Interviewer: The target is a DM2 domain-containing protein from Erythrobacteraceae, possibly just one domain of it: MAGKNNALQKPVNVSSELQAVIGVATATRAQVTSKVWEYIKANGLQDSKDKRQINPDAKLGAVVGKDQLSMFKMTAAVSKHLS

The starting minibinder is: SNLSPEEIARRALAFAEQAQMAAEIYLKVIRNKIAEGKKELALDMQEFAVAEYEEFIEKLEKAEGAKKLEKYIKEIQKLLDQAKELKKQIMALN

Computed backbone of the complex, before any changes:
Amino acid sequence: MAGKNNALQKPVNVSSELQAVIGVATATRAQVTSKVWEYIKANGLQDSKDKRQINPDAKLGAVVGKDQLSMFKMTAAVSKHLS
Amino acid sequence: SNLSPEEIARRALAFAEQAQMAAEIYLKVIRNKIAEGKKELALDMQEFAVAEYEEFIEKLEKAEGAKKLEKYIKEIQKLLDQAKELKKQIMALN
Repeated sequence: MAGKNNALQKPVNVSSELQAVIGVATATRAQVTSKVWEYIKANGLQDSKDKRQINPDAKLGAVVGKDQLSMFKMTAAVSKHLS
Repeated sequence: SNLSPEEIARRALAFAEQAQMAAEIYLKVIRNKIAEGKKELALDMQEFAVAEYEEFIEKLEKAEGAKKLEKYIKEIQKLLDQAKELKKQIMALN
């Protein structure tokens, strides 16, 4: 658990696909999640019937897949693009 | 499917670890948006987080070997309480 808190504070490298979404090459995991969330809001990607579901556009889809997914699954998919 | 009891337990533990990390991340995002004065984004993430935390807890309570998952349930419940408390700060933003 102590290593988890350290990992959450550490800046991580962002893949080129995810950089297209969030505009930065390095950030902490919370900053990445915040920027993806801002992208989702700015582009209207929340499902109209269930705001907890995300309908990816082409850019976000390159990171998280094309299918509708929950915020939790999106967080997991985004983490695969961090190193 | 025909997963072994050991594999079911391993997957439940992996979910618990991922859920706790996601819960910690969401709370940091809410706090960051509050500090930035971004009321609508903070409220939206807070509402998402509360619903997600409740679903995490429900899934963990129903999981095979739920007794072994109690520390994750308790930690996520603590994070849920914190997220609920932040709503007052969010509503006070201009």

Designer: Every structure and binding effect here is a model's prediction, with no experiment behind it.

Interviewer: Is this binder improved by L41K+F48K?

Designer: It appears not; predicted binding is far worse. In the reference, our best design so far, these second-helix residues lie against the target: L41 against its K41, F48 against its W37 and R52. The mutant cannot be placed reliably. Added positive charge near basic residues may be unwelcome, but neither edit can be singled out.

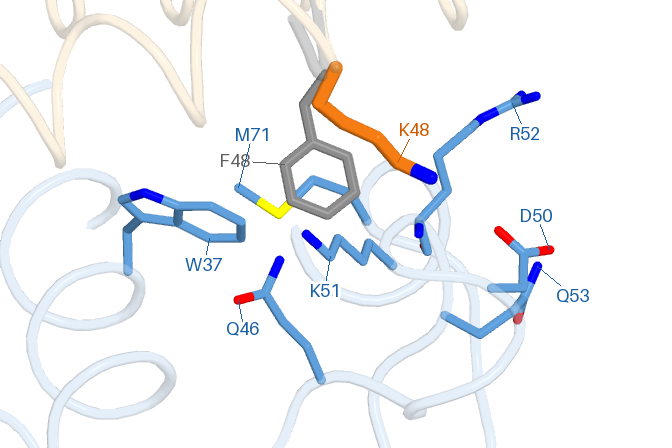
F48K, with the mutant overlaid on the reference pose near target W37 and R52; old side chain gray, new orange, target residues blue. In every panel, a dashed line is a polar contact in that particular model; the text counts only contacts that most of the models share.

Interviewer: How would D44Y+F48E change engagement with the target?

Designer: It greatly weakens predicted engagement. Binder D44 hydrogen-bonds to target W37 and forms a salt bridge with target K41. Tyrosine gives up both bonds, though it still touches W37 and bonds to the target's K51 backbone. Glutamate at 48 leaves W37 and only grazes R52. Either loss could matter.

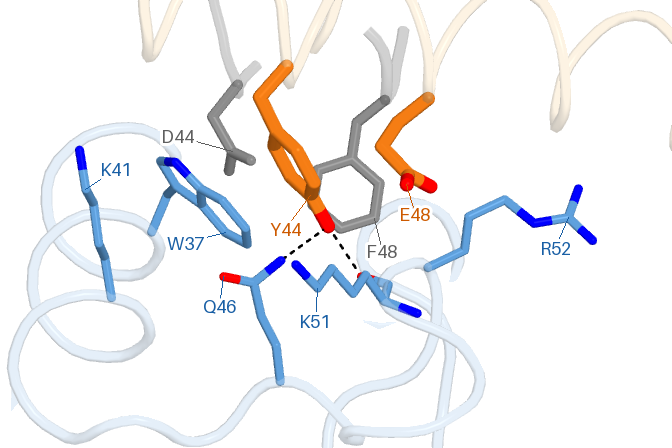
D44Y+F48E near target W37, K41, K51 and R52.

Interviewer: What is the net effect of E52F?

Designer: A predicted loss. Binder E52, on the second helix, trades its salt bridge with target R52 for nonpolar contact with target F72 and T75. Meanwhile binder Q18 and A22 lose F72, and F48 loses R52. The new packing apparently does not cover those costs.

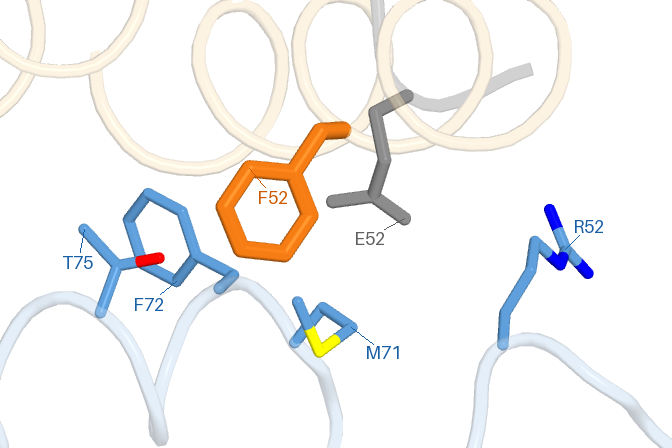
E52F among target R52, M71, F72 and T75.

Interviewer: Y26L: good idea or bad idea for binding?

Designer: Neither, really; predicted binding holds about steady. This first-helix tyrosine hydrogen-bonds to target T75, whereas leucine nestles against target W37 and M71. Hydrophobic contact may compensate for the missing bond. The reference keeps tyrosine.

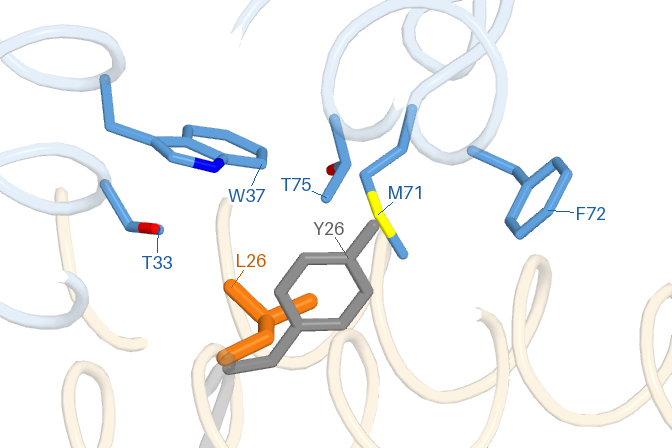
Y26L beside target W37, M71 and T75.

Interviewer: Does A19W improve the binder?

Designer: It appears not; modelled binding worsens sharply. Alanine on the first helix just brushes target F72. Tryptophan makes fuller contact, but binder F15 and Q18 lose that ring, and Y26 loses its bond to target T75. The bulky indole probably displaces its neighbours.

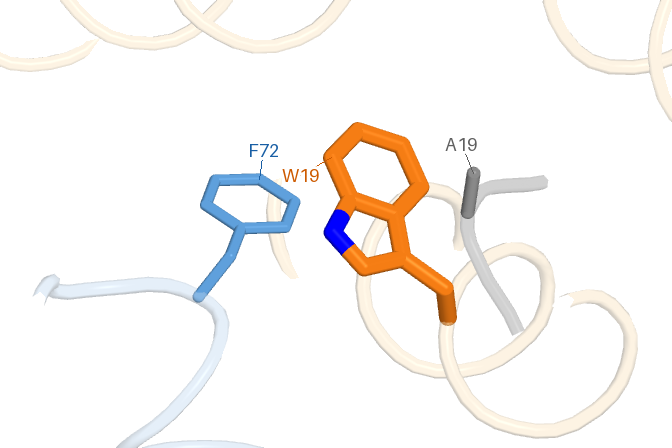
A19W next to target F72.

Interviewer: How would N32R+F48H affect engagement?

Designer: The model has it much weaker. Binder N32 has no lasting contact, and arginine only skims target A30 and Q31. Histidine at 48 keeps target W37 but loses R52, while binder Q18 and A22 come away from target F72. Little is gained in exchange, though the edits' effects cannot be separated.

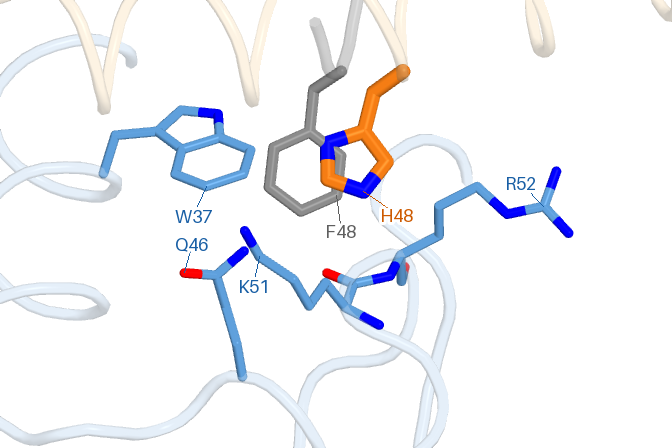
F48H near target W37 and R52.

Interviewer: What is the net result of E52Q?

Designer: A loss in predicted binding. Glutamine keeps roughly glutamate's shape without its charge, and touches target F72 instead of pairing with R52. Binder E55 loses its salt bridge to R52 too. Both replacements at 52 suggest that this reference benefits from the charge pair.

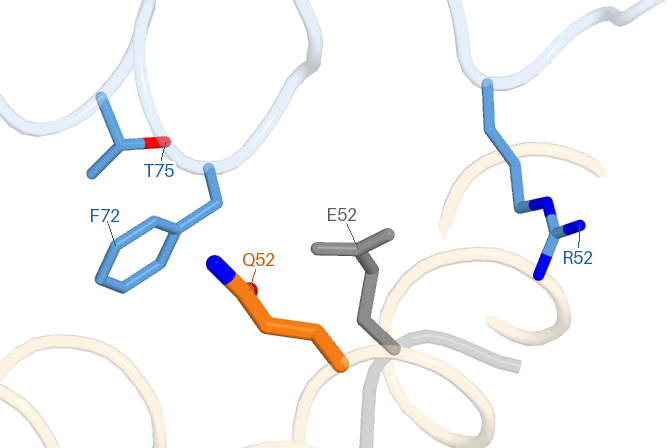
E52Q near target R52 and F72.

Interviewer: Is I25L a good idea or a bad one?

Designer: Neither; computed binding is about the same. Isoleucine on the first helix meets target L8 and T33. Leucine keeps T33 and swaps L8 for R29 and A30. This patch seems to accept either hydrophobic shape, and the reference stays as it is.

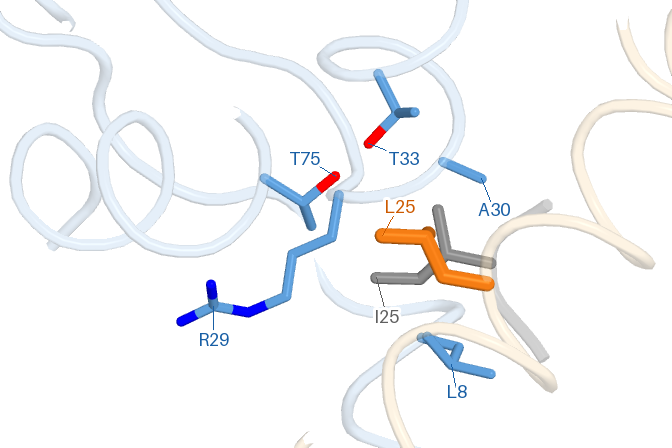
I25L among target L8, R29, A30 and T33.

Interviewer: Is the binder improved by F48K+A51W?

Designer: It appears so; predicted binding improves, and this becomes the reference. Lysine at 48 lies along target W37 and M71, while tryptophan replaces alanine against target R52, where a broad ring can suit arginine's flat, charged end. Binder E52 leaves R52 for target F72, bonding to its backbone. The gain belongs to the pair, but it shows that the earlier L41K+F48K result does not rule out lysine at 48.

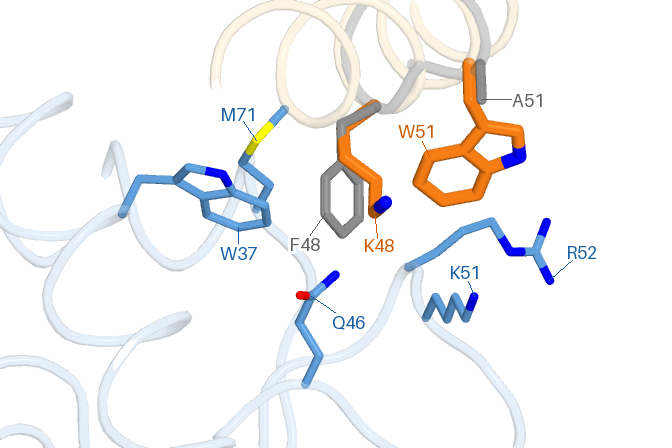
F48K+A51W near target W37, R52 and M71.

Interviewer: How would A22L change engagement?

Designer: It weakens it greatly, by prediction. This first-helix alanine already touches target F72, and leucine adds T75. The contacts alone do not explain the drop; the space may simply be too tight for a larger side chain.

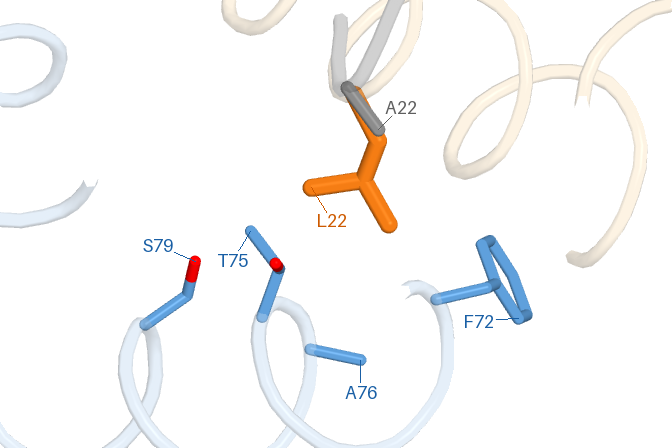
A22L facing target F72 and T75.

Interviewer: What is the net effect of E52F on the current reference?

Designer: A predicted gain, so it is carried forward. Binder E52 now touches target M71 and F72 and bonds to their backbones. Phenylalanine gives up those bonds but covers both residues plus T75, and binder W51 also reaches M71. With K48 and W51 present, the salt bridge to target R52 is already gone, which may be why the same edit now pays.

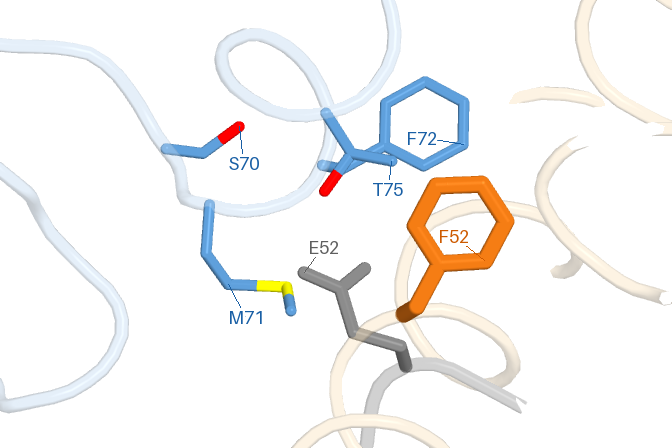
E52F against target M71, F72 and T75.

Interviewer: K28E: good or bad for binding?

Designer: Neither; expected binding hardly moves, and lysine stays. On the first helix it only grazes target Q9 and A30, while glutamate rests against A30. Neither has a charged partner, which probably makes the reversal harmless.

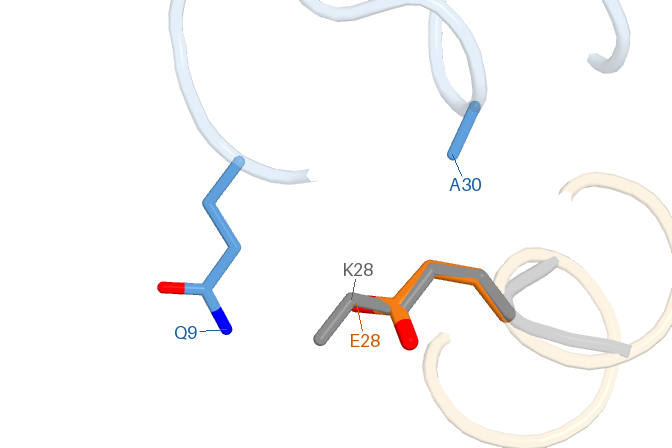
K28E near target Q9 and A30.

Interviewer: Is the binder any better with E24Q?

Designer: It appears not; the prediction is essentially unchanged. Binder E24 forms a salt bridge with target K4. Glutamine touches target L8 instead, and binder I25 regains target T33. That bridge looks dispensable, though the reference retains it.

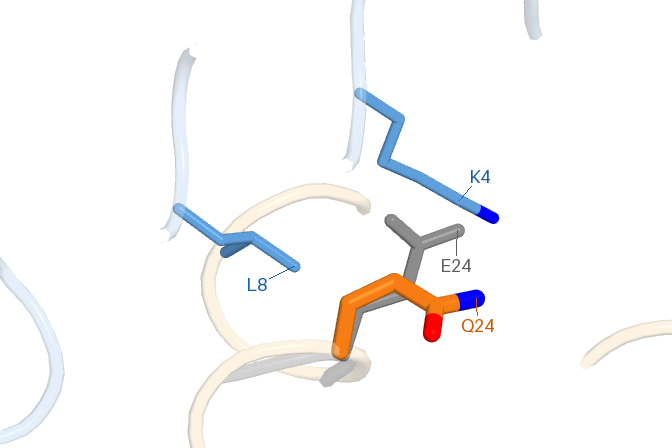
E24Q near target K4 and L8.

Interviewer: How would A19N alter engagement?

Designer: It strengthens predicted engagement, giving a new reference. Alanine and asparagine both touch target F72, and no new hydrogen bond appears, so the contacts leave the gain unexplained. A modest increase in size may fit where tryptophan's bulk does not.

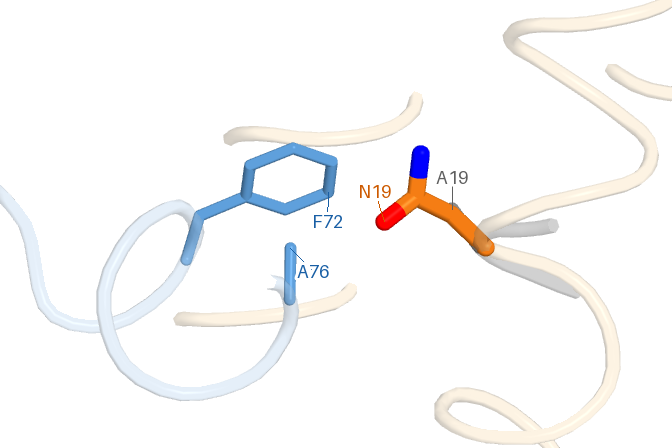
A19N beside target F72 and A76.

Interviewer: What is the net effect of F15L+E55P?

Designer: A large predicted loss. Binder F15 and E55 flank target F72 from different helices, with E55 also hydrogen-bonding to target S70. Leucine scarcely reaches F72, and proline loses both of E55's partners. Binder N19 also leaves F72, and E54 loses its salt bridge to target R52. Proline may distort the helix, but either edit could contribute.

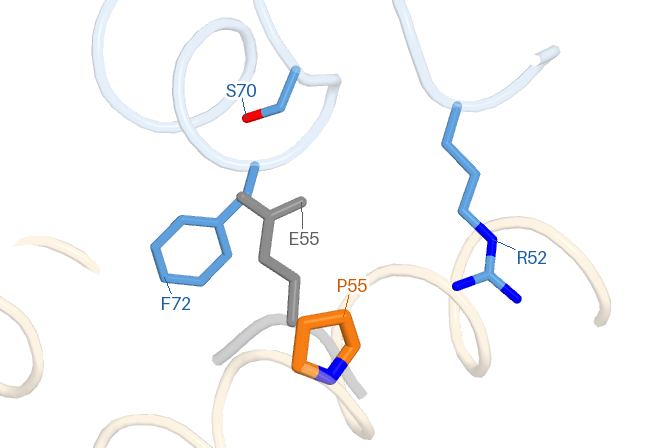
E55P near target R52, S70 and F72.

Interviewer: N19L+E55K: good idea or bad?

Designer: Bad; predicted affinity drops steeply. Neither new side chain keeps steady contact with the target, so both positions lose its F72, and the bond to its S70 disappears. Uncovering that ring is a plausible cause, although the blame cannot be divided.

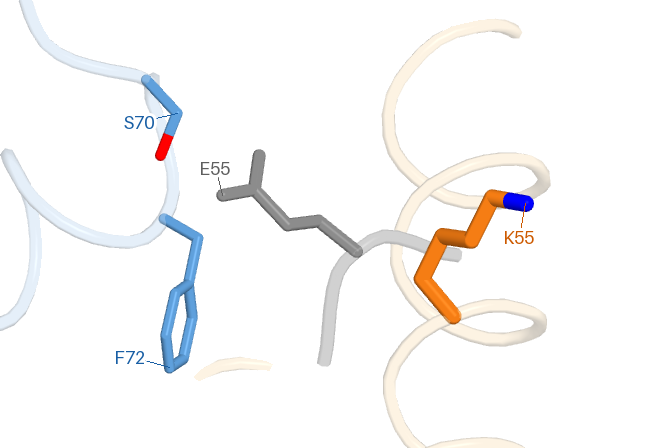
E55K near target S70 and F72.

Interviewer: Does K48R make this a better binder?

Designer: It appears not; modelled binding worsens. Arginine keeps lysine's contact with target W37 and adds a hydrogen bond to target Q46. However, binder Y26 loses target T75, and W51 loses target M71. The charge is the same, so the larger head group may be unsettling nearby packing.

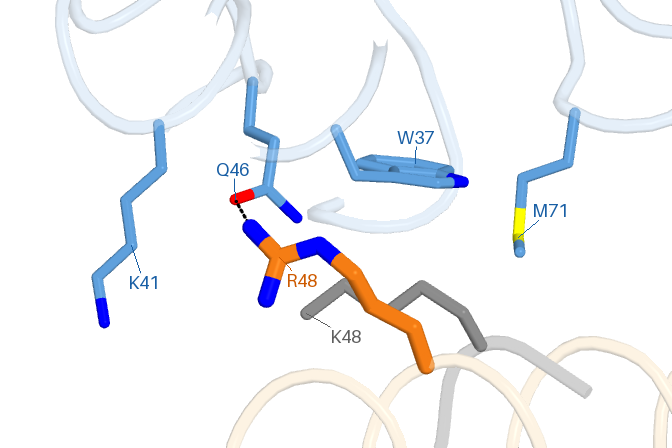
K48R near target W37, Q46 and M71.

Interviewer: How would M21E+W51L change engagement?

Designer: It leaves predicted engagement about level, so the reference stands. At 21, glutamate turns methionine's contact with target R29 into a salt bridge and touches target L8. At 51, leucine keeps target K51 and M71 but loses R52. A gain could be offsetting a loss, or both edits could be neutral.

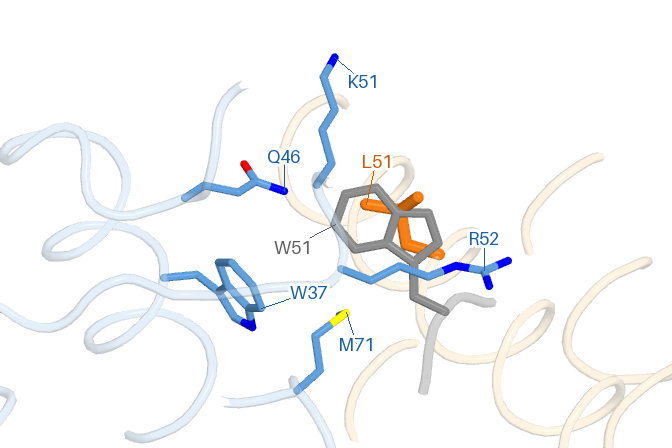
W51L beside target K51, R52 and M71.

Interviewer: What is the net effect of I25D+K48H?

Designer: A large loss in computed binding. Aspartate keeps target R29 but loses isoleucine's hydrophobic contact with L8. Histidine keeps target W37, touches M71 and bonds to Q46, while binder Y26 loses its bond to W37. A charge at 25 may be costly, but histidine at 48 features in an earlier poor mutant too, so either could be responsible.

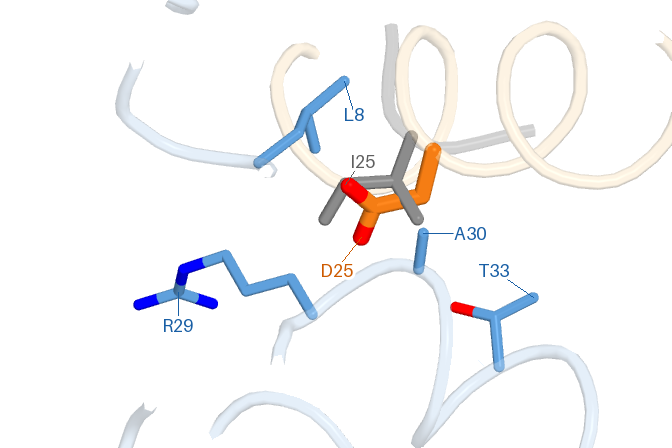
I25D among target L8, R29, A30 and T33.

Interviewer: Which design comes out best overall?

Designer: The one carrying A19N+F48K+A51W+E52F. It is predicted to bind far better than the start, with a confidently modelled interface: SNLSPEEIARRALAFAEQNQMAAEIYLKVIRNKIAEGKKELALDMQEKAVWFYEEFIEKLEKAEGAKKLEKYIKEIQKLLDQAKELKKQIMALN

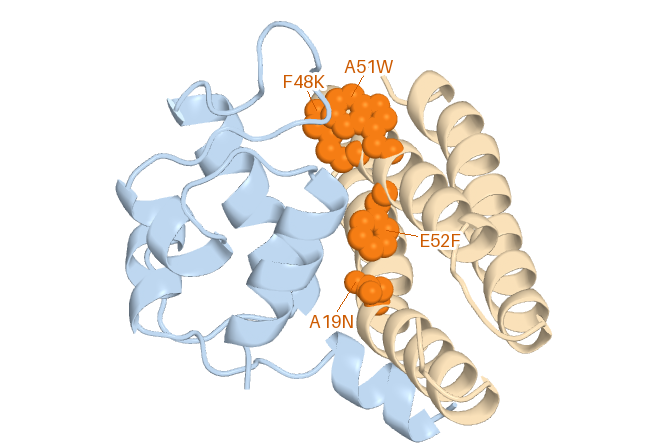
The final complex, with the target pale blue, the binder pale orange and the side chains changed from the start as orange spheres.

Interviewer: What does this target want from a binder?

Designer: The predictions favor surrounding target F72 with aromatic side chains at binder 15, 52 and 56, a compact asparagine at 19, and glutamate at 55, which also bonds to target S70. Phenylalanine at 52 helps only once K48 and W51 are present.

Around target W37 and the neighbouring loop, they favor M45 and lysine at 48, paired with a sizeable hydrophobic residue at 51. The best design also keeps D44 paired with target K41. On the first helix, hydrophobic residues at 25 and 26 suit the surface around target L8, T33 and W37, while the charges at 24 and 28 appear optional.

They argue against bulk at binder 19 or 22 and arginine at 48. Less certainly, since these come from paired edits, avoid histidine or glutamate at 48, aspartate at 25, and proline or lysine at 55. A new contact is favored only when the packing around it can accommodate the change.